Interviewer: The target is a YdhG-like domain-containing protein from Lactobacillaceae.

Target sequence: MEEMPMAEHLDADLAVLTPYLEKLGATPHRAQLITLLNWVHTTFPQLKARVAWNQPMFTDHDTFIIGFSTAKDHLNIALESHTLDSYRNAITAAGDKTTKMLWQVAFDAPINHKLLAEIIQYNMTTKQTMTTFWRP

Starting nanobody: QWQLVESGGGLVQAGGSLRLSCTASGFLSQKYTSGWYRQTAGNEREWVAFISPSGVTVYADSVKGRFTISRDNAKNTVYLQMNSLKPEDTAVYYCAALRISGGQAKTYWGQGTPVTVSS

Folding the sequences together gives this model.
Amino acid sequence: MEEMPMAEHLDADLAVLTPYLEKLGATPHRAQLITLLNWVHTTFPQLKARVAWNQPMFTDHDTFIIGFSTAKDHLNIALESHTLDSYRNAITAAGDKTTKMLWQVAFDAPINHKLLAEIIQYNMTTKQTMTTFWRP
Amino acid sequence: QWQLVESGGGLVQAGGSLRLSCTASGFLSQKYTSGWYRQTAGNEREWVAFISPSGVTVYADSVKGRFTISRDNAKNTVYLQMNSLKPEDTAVYYCAALRISGGQAKTYWGQGTPVTVSS
């Protein structure tokens, strides 16, 4: 996968995320998040965006797939512990840090889009028949 | 042109084993999440097992401990070893590869190989 250029404009299909993004203020970190949100939407257009638990997230048939937030010096990629446990070694081998439920990418580090796509596909596949927002 | 060709299906008694093979052409299967779905009459295809480019494997609850997915990169082939087969495993098994290209995710399918597990 090729590296996405920085985008300063939110895709119109993601307008539901605008109130959250406006609260962040016009910063380089917001621009980096917008670029990533646009990439997820473009790559997986079947996912639906919403704001929940004070963060942007993408869902598939009303199940949680992936969420995003920012901290002072890094981007947080929110995942259920099941999925993060499965991918923790791959994430750390790519040079990023993890917590129990977060994949953390420093703002000056590249996003591993190949790994991000694998993880989104993992959740879309393994949650295909789930009817609850979170894994049981 | 992407093609996936399954082999190894057939009739087996309950408790038996089969190994399915899926050979890819037109792409390197190690670069894409690949694996298996199955389908019974009147139902949607359901996922069975996948292996990712990073080597992460995942199994449906109904097959954990009985089925093993693996990959031979030199042969461009993904395998599904099916042990302790049950009549409930009777289905058409489809090889699948998950491509992301041009900002779109798409599943590519083989033609399917029937598996029948007799009681």
């Amino acid at each position: 996968m090729e590296e996405m250029p920085m985008a300063e404009h939110l895709d119109a299909d993601l307008a539901v995320l605008t109130p959250y993004l406006e609260k962040l203020g016009a910063t380089p970190h917001r621009a980096q998040l917008i670029t990533l949100l646009n990439w997820v939407h473009t790559t997986f257009p079947q996912l639906k965006a919403r704001v929940a638990w004070n963060q942007p997230m993408f869902t598939d048939h009303d199940t949680f797939i992936i969420g995003f937030s920012t901290a002072k010096d890094h981007l947080n990629i929110a995942l259920e512990s099941h999925t993060l446990d499965s991918y923790r070694n791959a994430i750390t081998a790519a040079g990023d840090k993890t917590t129990k439920m977060l994949w953390q990418v420093a703002f000056d580090a590249p996003i591993n889009h190949k790994l991000l796509a694998e993880i989104i596909q993992y959740n879309m596949t393994t949650k295909q028949t789930m009817t609850t927002f979170w894994r049981p | 042109q992407w093609q996936l060709v399954e082999s190894g299906g057939g009739l087996v008694q309950a408790g038996g084993s089969l190994r399915l093979s899926c050979t890819a052409s037109g792409f390197l299967s190690q670069k894409y999440t690949s694996g298996w779905y199955r389908q019974t009459a009147g139902n949607e295809r359901e996922w069975v097992a996948f292996i990712s480019p990073s080597g992460v494997t995942v199994y449906a609850d109904s097959v954990k401990g009985r089925f093993t997915i693996s990959r031979d990169n030199a042969k461009n082939t993904v395998y599904l070893q099916m042990n302790s087969l049950k009549p409930e495993d009777t289905a058409v098994y489809y090889c699948a590869a998950l491509r992301i290209s041009g900002g779109q995710a798409k599943t590519y399918w083989g033609q399917g190989t029937p598996v029948t597990v007799s009681s």

Designer: All structures and binding changes discussed here are computed predictions, unconfirmed by measurement.

Interviewer: Numbering each chain sequentially, the first variant puts P53->R and V58->M into the binder's CDR2. What happens?

Designer: P53 rests against target E118, and V58 against target Y122 and T126. Computed binding goes down sharply, so the starting design remains the incumbent. No reliable pose emerges, and neither mutation can be blamed individually.

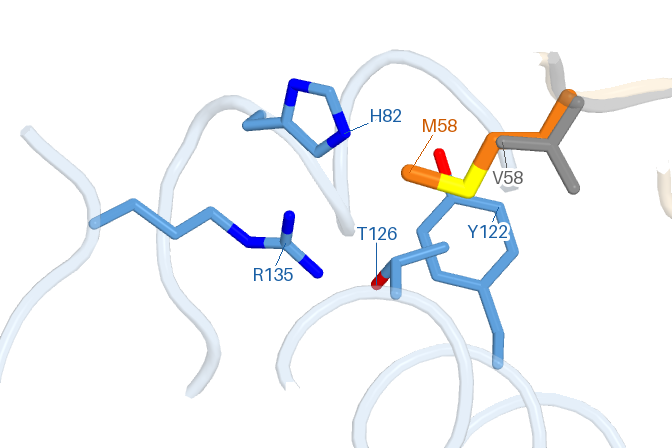
V58->M laid onto the starting pose, with the old side chain gray, the new one orange, and target residues including Y122 and T126 blue. Dashes in these pictures mark polar contacts in a single prediction; the text counts only contacts that most of the models share.

Interviewer: What about A105->V in CDR3?

Designer: A105 touches target F44 and shares a backbone hydrogen bond with target T43. The mutation is predicted to weaken binding. The pose is uncertain, but a branched side chain may crowd that close backbone approach.

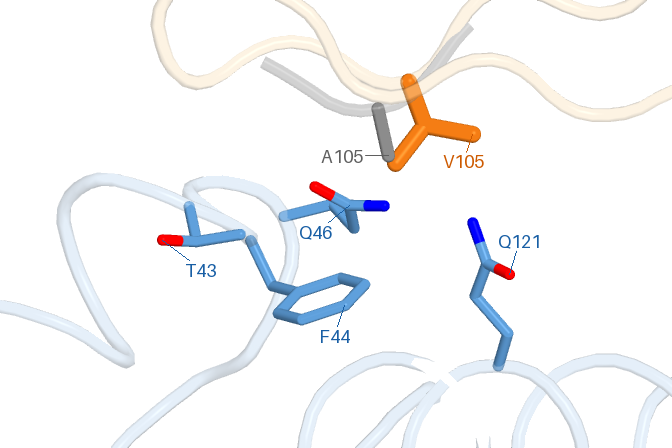
A105->V near target T43 and F44.

Interviewer: And V56->T in CDR2?

Designer: V56 lies against target Y87. This variant scores far below the incumbent and has no dependable pose. Threonine is nearly the same shape as valine, so the likely cost is a polar hydroxyl at a hydrophobic contact.

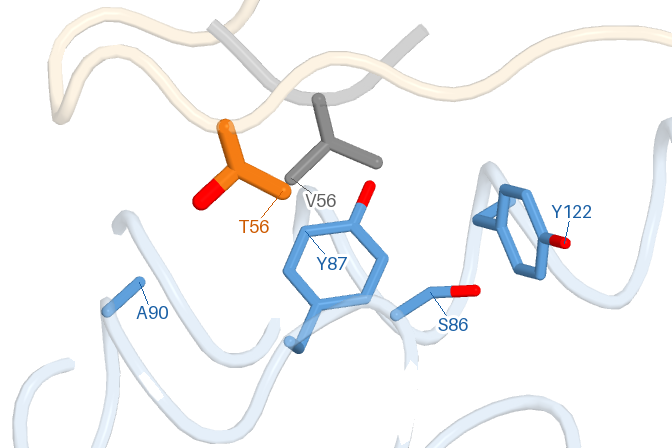
V56->T near target S86, Y87 and Y122.

Interviewer: How does S52->T fare in the same loop?

Designer: S52 hydrogen-bonds to target E118. Threonine is predicted to strengthen binding and is carried forward. It keeps the bond and adds packing against E118, while binder V56 gains contact with target S86. The extra methyl probably improves the fit.

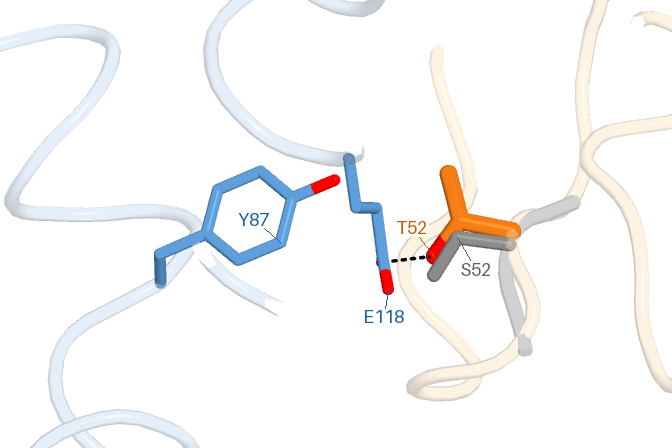
S52->T beside target Y87 and E118.

Interviewer: What comes of K31->D in CDR1 with L98->F in CDR3?

Designer: K31 has no lasting target contact, and L98 meets target Q121. Computed binding goes up, and both mutations join the incumbent. D31 grazes target K114, and F98 stays on Q121. Binder W47 gains packing and a backbone hydrogen bond with target Q128, and V56 reaches target Y122, although I100 leaves target F44. Either charge complementarity or the broader aromatic surface could be responsible.

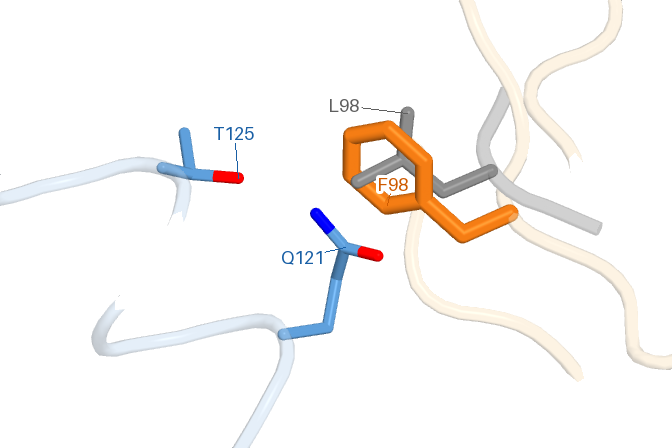
L98->F beside target Q121 and T125.

Interviewer: And V56->M together with G102->E in CDR3?

Designer: V56 now touches target S86, Y87 and Y122, while G102 has no steady partner. The pair is predicted to be beneficial, so both stay. M56 covers the same patch, E102 makes no consistent contact, and binder T52 and S54 lose their hydrogen bonds to target E118. These contacts don't explain the gain.

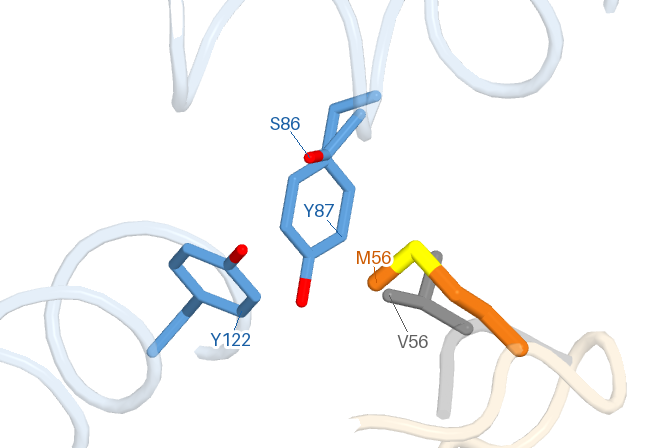
V56->M among target S86, Y87 and Y122.

Interviewer: What does I100->F do in CDR3?

Designer: I100 sits against target A117. The mutation is predicted to be harmful and is dropped. The ring keeps A117 and also reaches target W39, T43, H113 and K114, but accommodating that bulk may strain the loop.

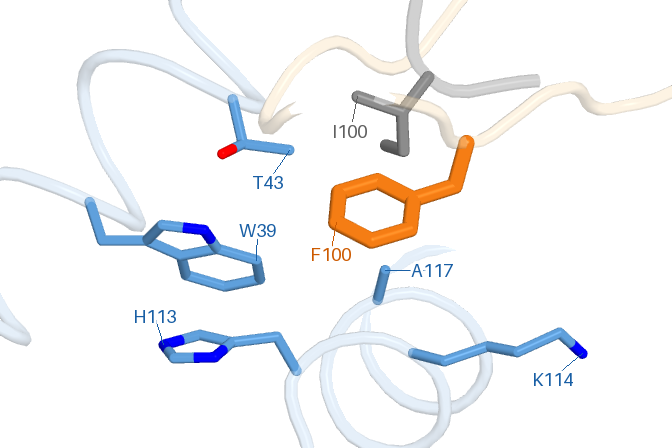
I100->F with target W39, T43, H113, K114 and A117.

Interviewer: How about Q104->G and T107->Y, both in CDR3?

Designer: Q104 brushes target T42, T43 and P45, and T107 has no stable contact. Together the mutations are predicted to weaken binding greatly, and no trustworthy pose results. Glycine might loosen the loop, or tyrosine might intrude on the interface.

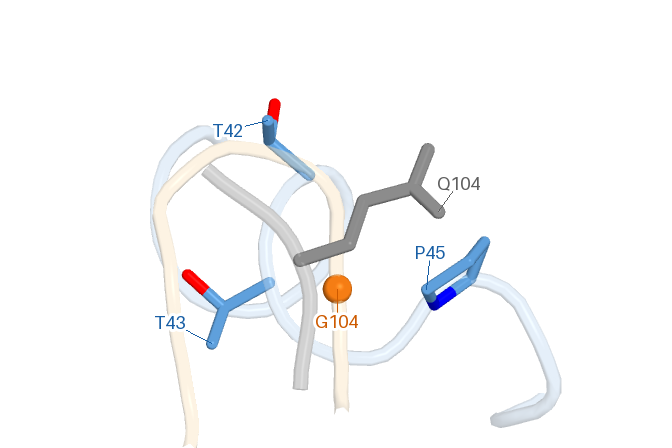
Q104->G near target T42, T43 and P45.

Interviewer: What happens with F50->I in CDR2?

Designer: F50 presses against target Y122, T125 and T126. This variant scores above the incumbent and replaces it. I50 retains only Y122, so added contact isn't the reason. Perhaps the smaller side chain lets the target helix settle more comfortably.

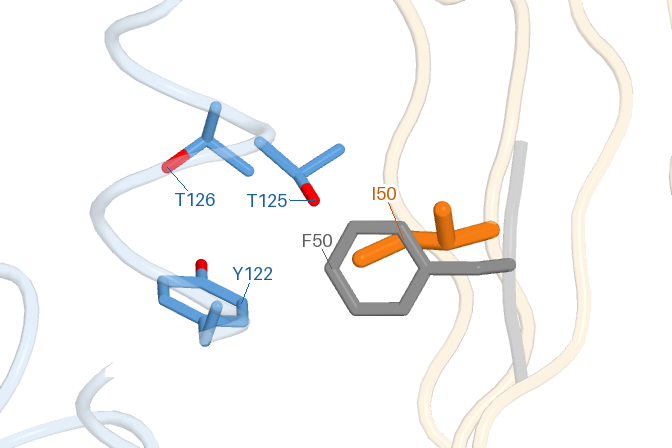
F50->I facing target Y122, T125 and T126.

Interviewer: And M56->V, restoring the original residue?

Designer: M56 covers target S86, Y87 and Y122. The reversal is predicted to be neutral, and the incumbent keeps methionine. Valine touches the same residues, and the hydrogen bonds from binder T52 and S54 to target E118 return. Either hydrophobic residue seems adequate, which hints that G102->E contributed to the earlier gain.

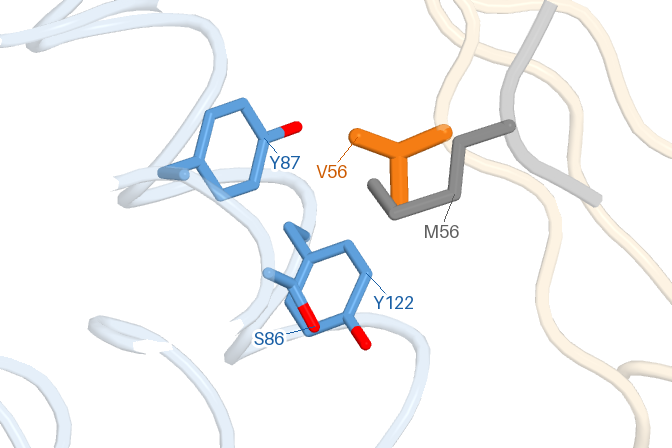
M56->V among target S86, Y87 and Y122.

Interviewer: What about S54->Y, also in CDR2?

Designer: In the incumbent, S54 has no persistent target contact. Computed binding goes down with tyrosine, although it reaches target A90 and L115. This turn may simply suit a small residue better.

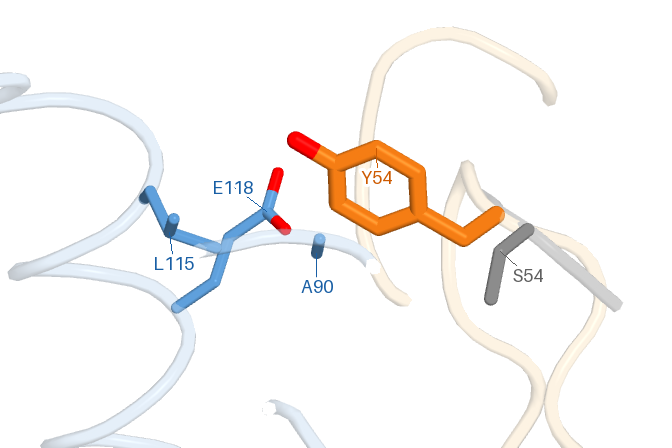
S54->Y near target A90, L115 and E118.

Interviewer: How does T33->W fare in CDR1?

Designer: T33 only skims target E118. Tryptophan is predicted to be strongly deleterious. It contacts target E118, Q121 and Y122, while binder D31 forms a salt bridge with target K114 and T52 regains its bond to E118. However, framework W47 loses its hydrogen bond to the backbone of target T125, suggesting that the large ring displaces the helix.

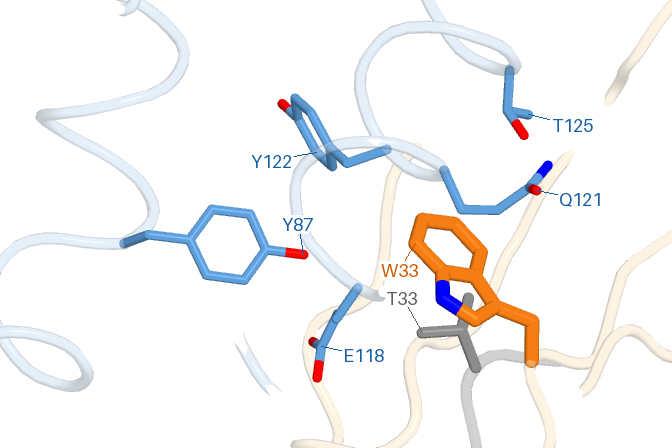
T33->W facing target E118, Q121 and Y122.

Interviewer: And D31->N with V58->Y?

Designer: D31 lightly touches target K114, and V58 leans on target Y122. The variant scores far below the incumbent, without a convincing pose. Losing the charge could matter. So could crowding, since both variants that enlarge binder position 58 fare badly, though neither isolates it.

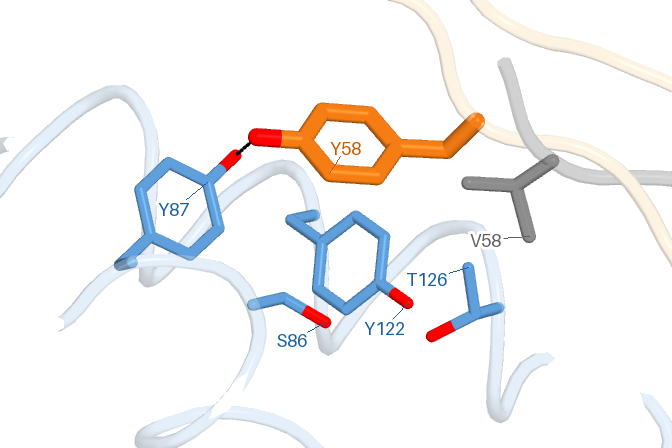
V58->Y near target Y87, Y122 and T126.

Interviewer: What if T33->W and A105->V are combined?

Designer: T33 grazes target E118, while A105 nestles against target T43 and F44 with its backbone bond to T43. Computed binding drops steeply. W33 again meets target E118, Q121 and Y122, but V105 gives up alanine's contacts and merely brushes Q121. Binder E46, W47 and I50 lose packing on target T129, Q128 and Y122, respectively. New polar contacts with target K114 and E118 apparently cannot compensate.

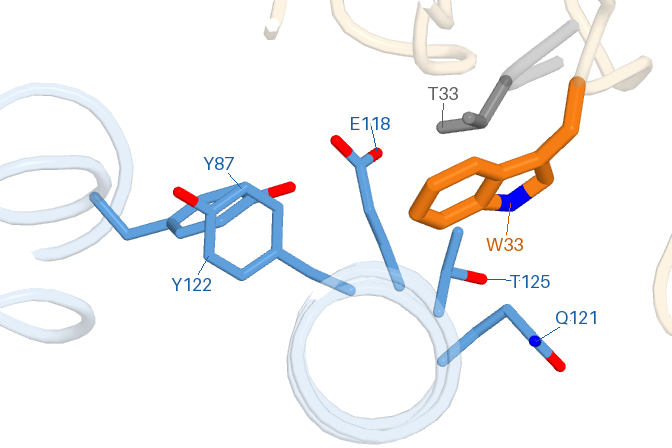
T33->W in the combined variant, with target E118, Q121 and Y122.

Interviewer: What does T107->Y do alone?

Designer: T107 has no regular partner on the target. The mutation is predicted to be very harmful. Y107 hydrogen-bonds to target Q121 and T125 and packs against Q121, and binder F98 gains target F44, so the contacts don't account for the loss. This mutation could be enough to explain the earlier result with Q104->G, leaving glycine's own effect unknown.

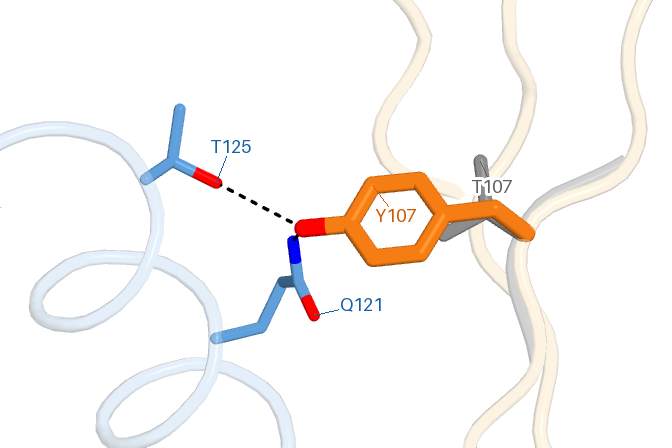
T107->Y beside target Q121 and T125.

Interviewer: Which design comes out best overall?

Designer: The one carrying K31->D, F50->I, S52->T, V56->M, L98->F and G102->E, whose predicted binding is far above the starting design's.

Final sequence: QWQLVESGGGLVQAGGSLRLSCTASGFLSQDYTSGWYRQTAGNEREWVAIITPSGMTVYADSVKGRFTISRDNAKNTVYLQMNSLKPEDTAVYYCAAFRISEGQAKTYWGQGTPVTVSS

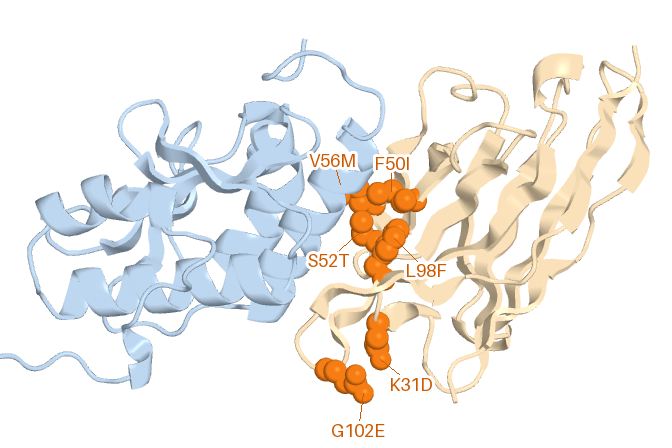
The final complex, with the target pale blue, the binder pale orange and the mutated side chains as orange spheres.

Interviewer: So what does this target want from a binder?

Designer: The predictions favor mostly hydrophobic coverage of the target helix from A117 to T126. That means binder I100 on A117, P53 on E118, F98 on Q121, and I50 and V58 on Y122. Binder position 56, against target Y87 and Y122, suits methionine or valine but not polar threonine.

Backbone hydrogen bonds flank that patch. On one side, framework W47 bonds to target T125 and Q128, supported by R45 on Q128 and by E46 packing on T129. On the other, binder A105 pairs with target T43 and does best kept small. Threonine is preferred to serine at binder position 52, while the individual value of D31, F98 and E102 remains unresolved.

The predictions disfavor aromatic bulk at binder positions 33, 54, 100 and 107, and possibly larger residues at 58. Even at position 50, isoleucine outscores phenylalanine. On this surface, a comfortable fit appears to matter more than extra contacts.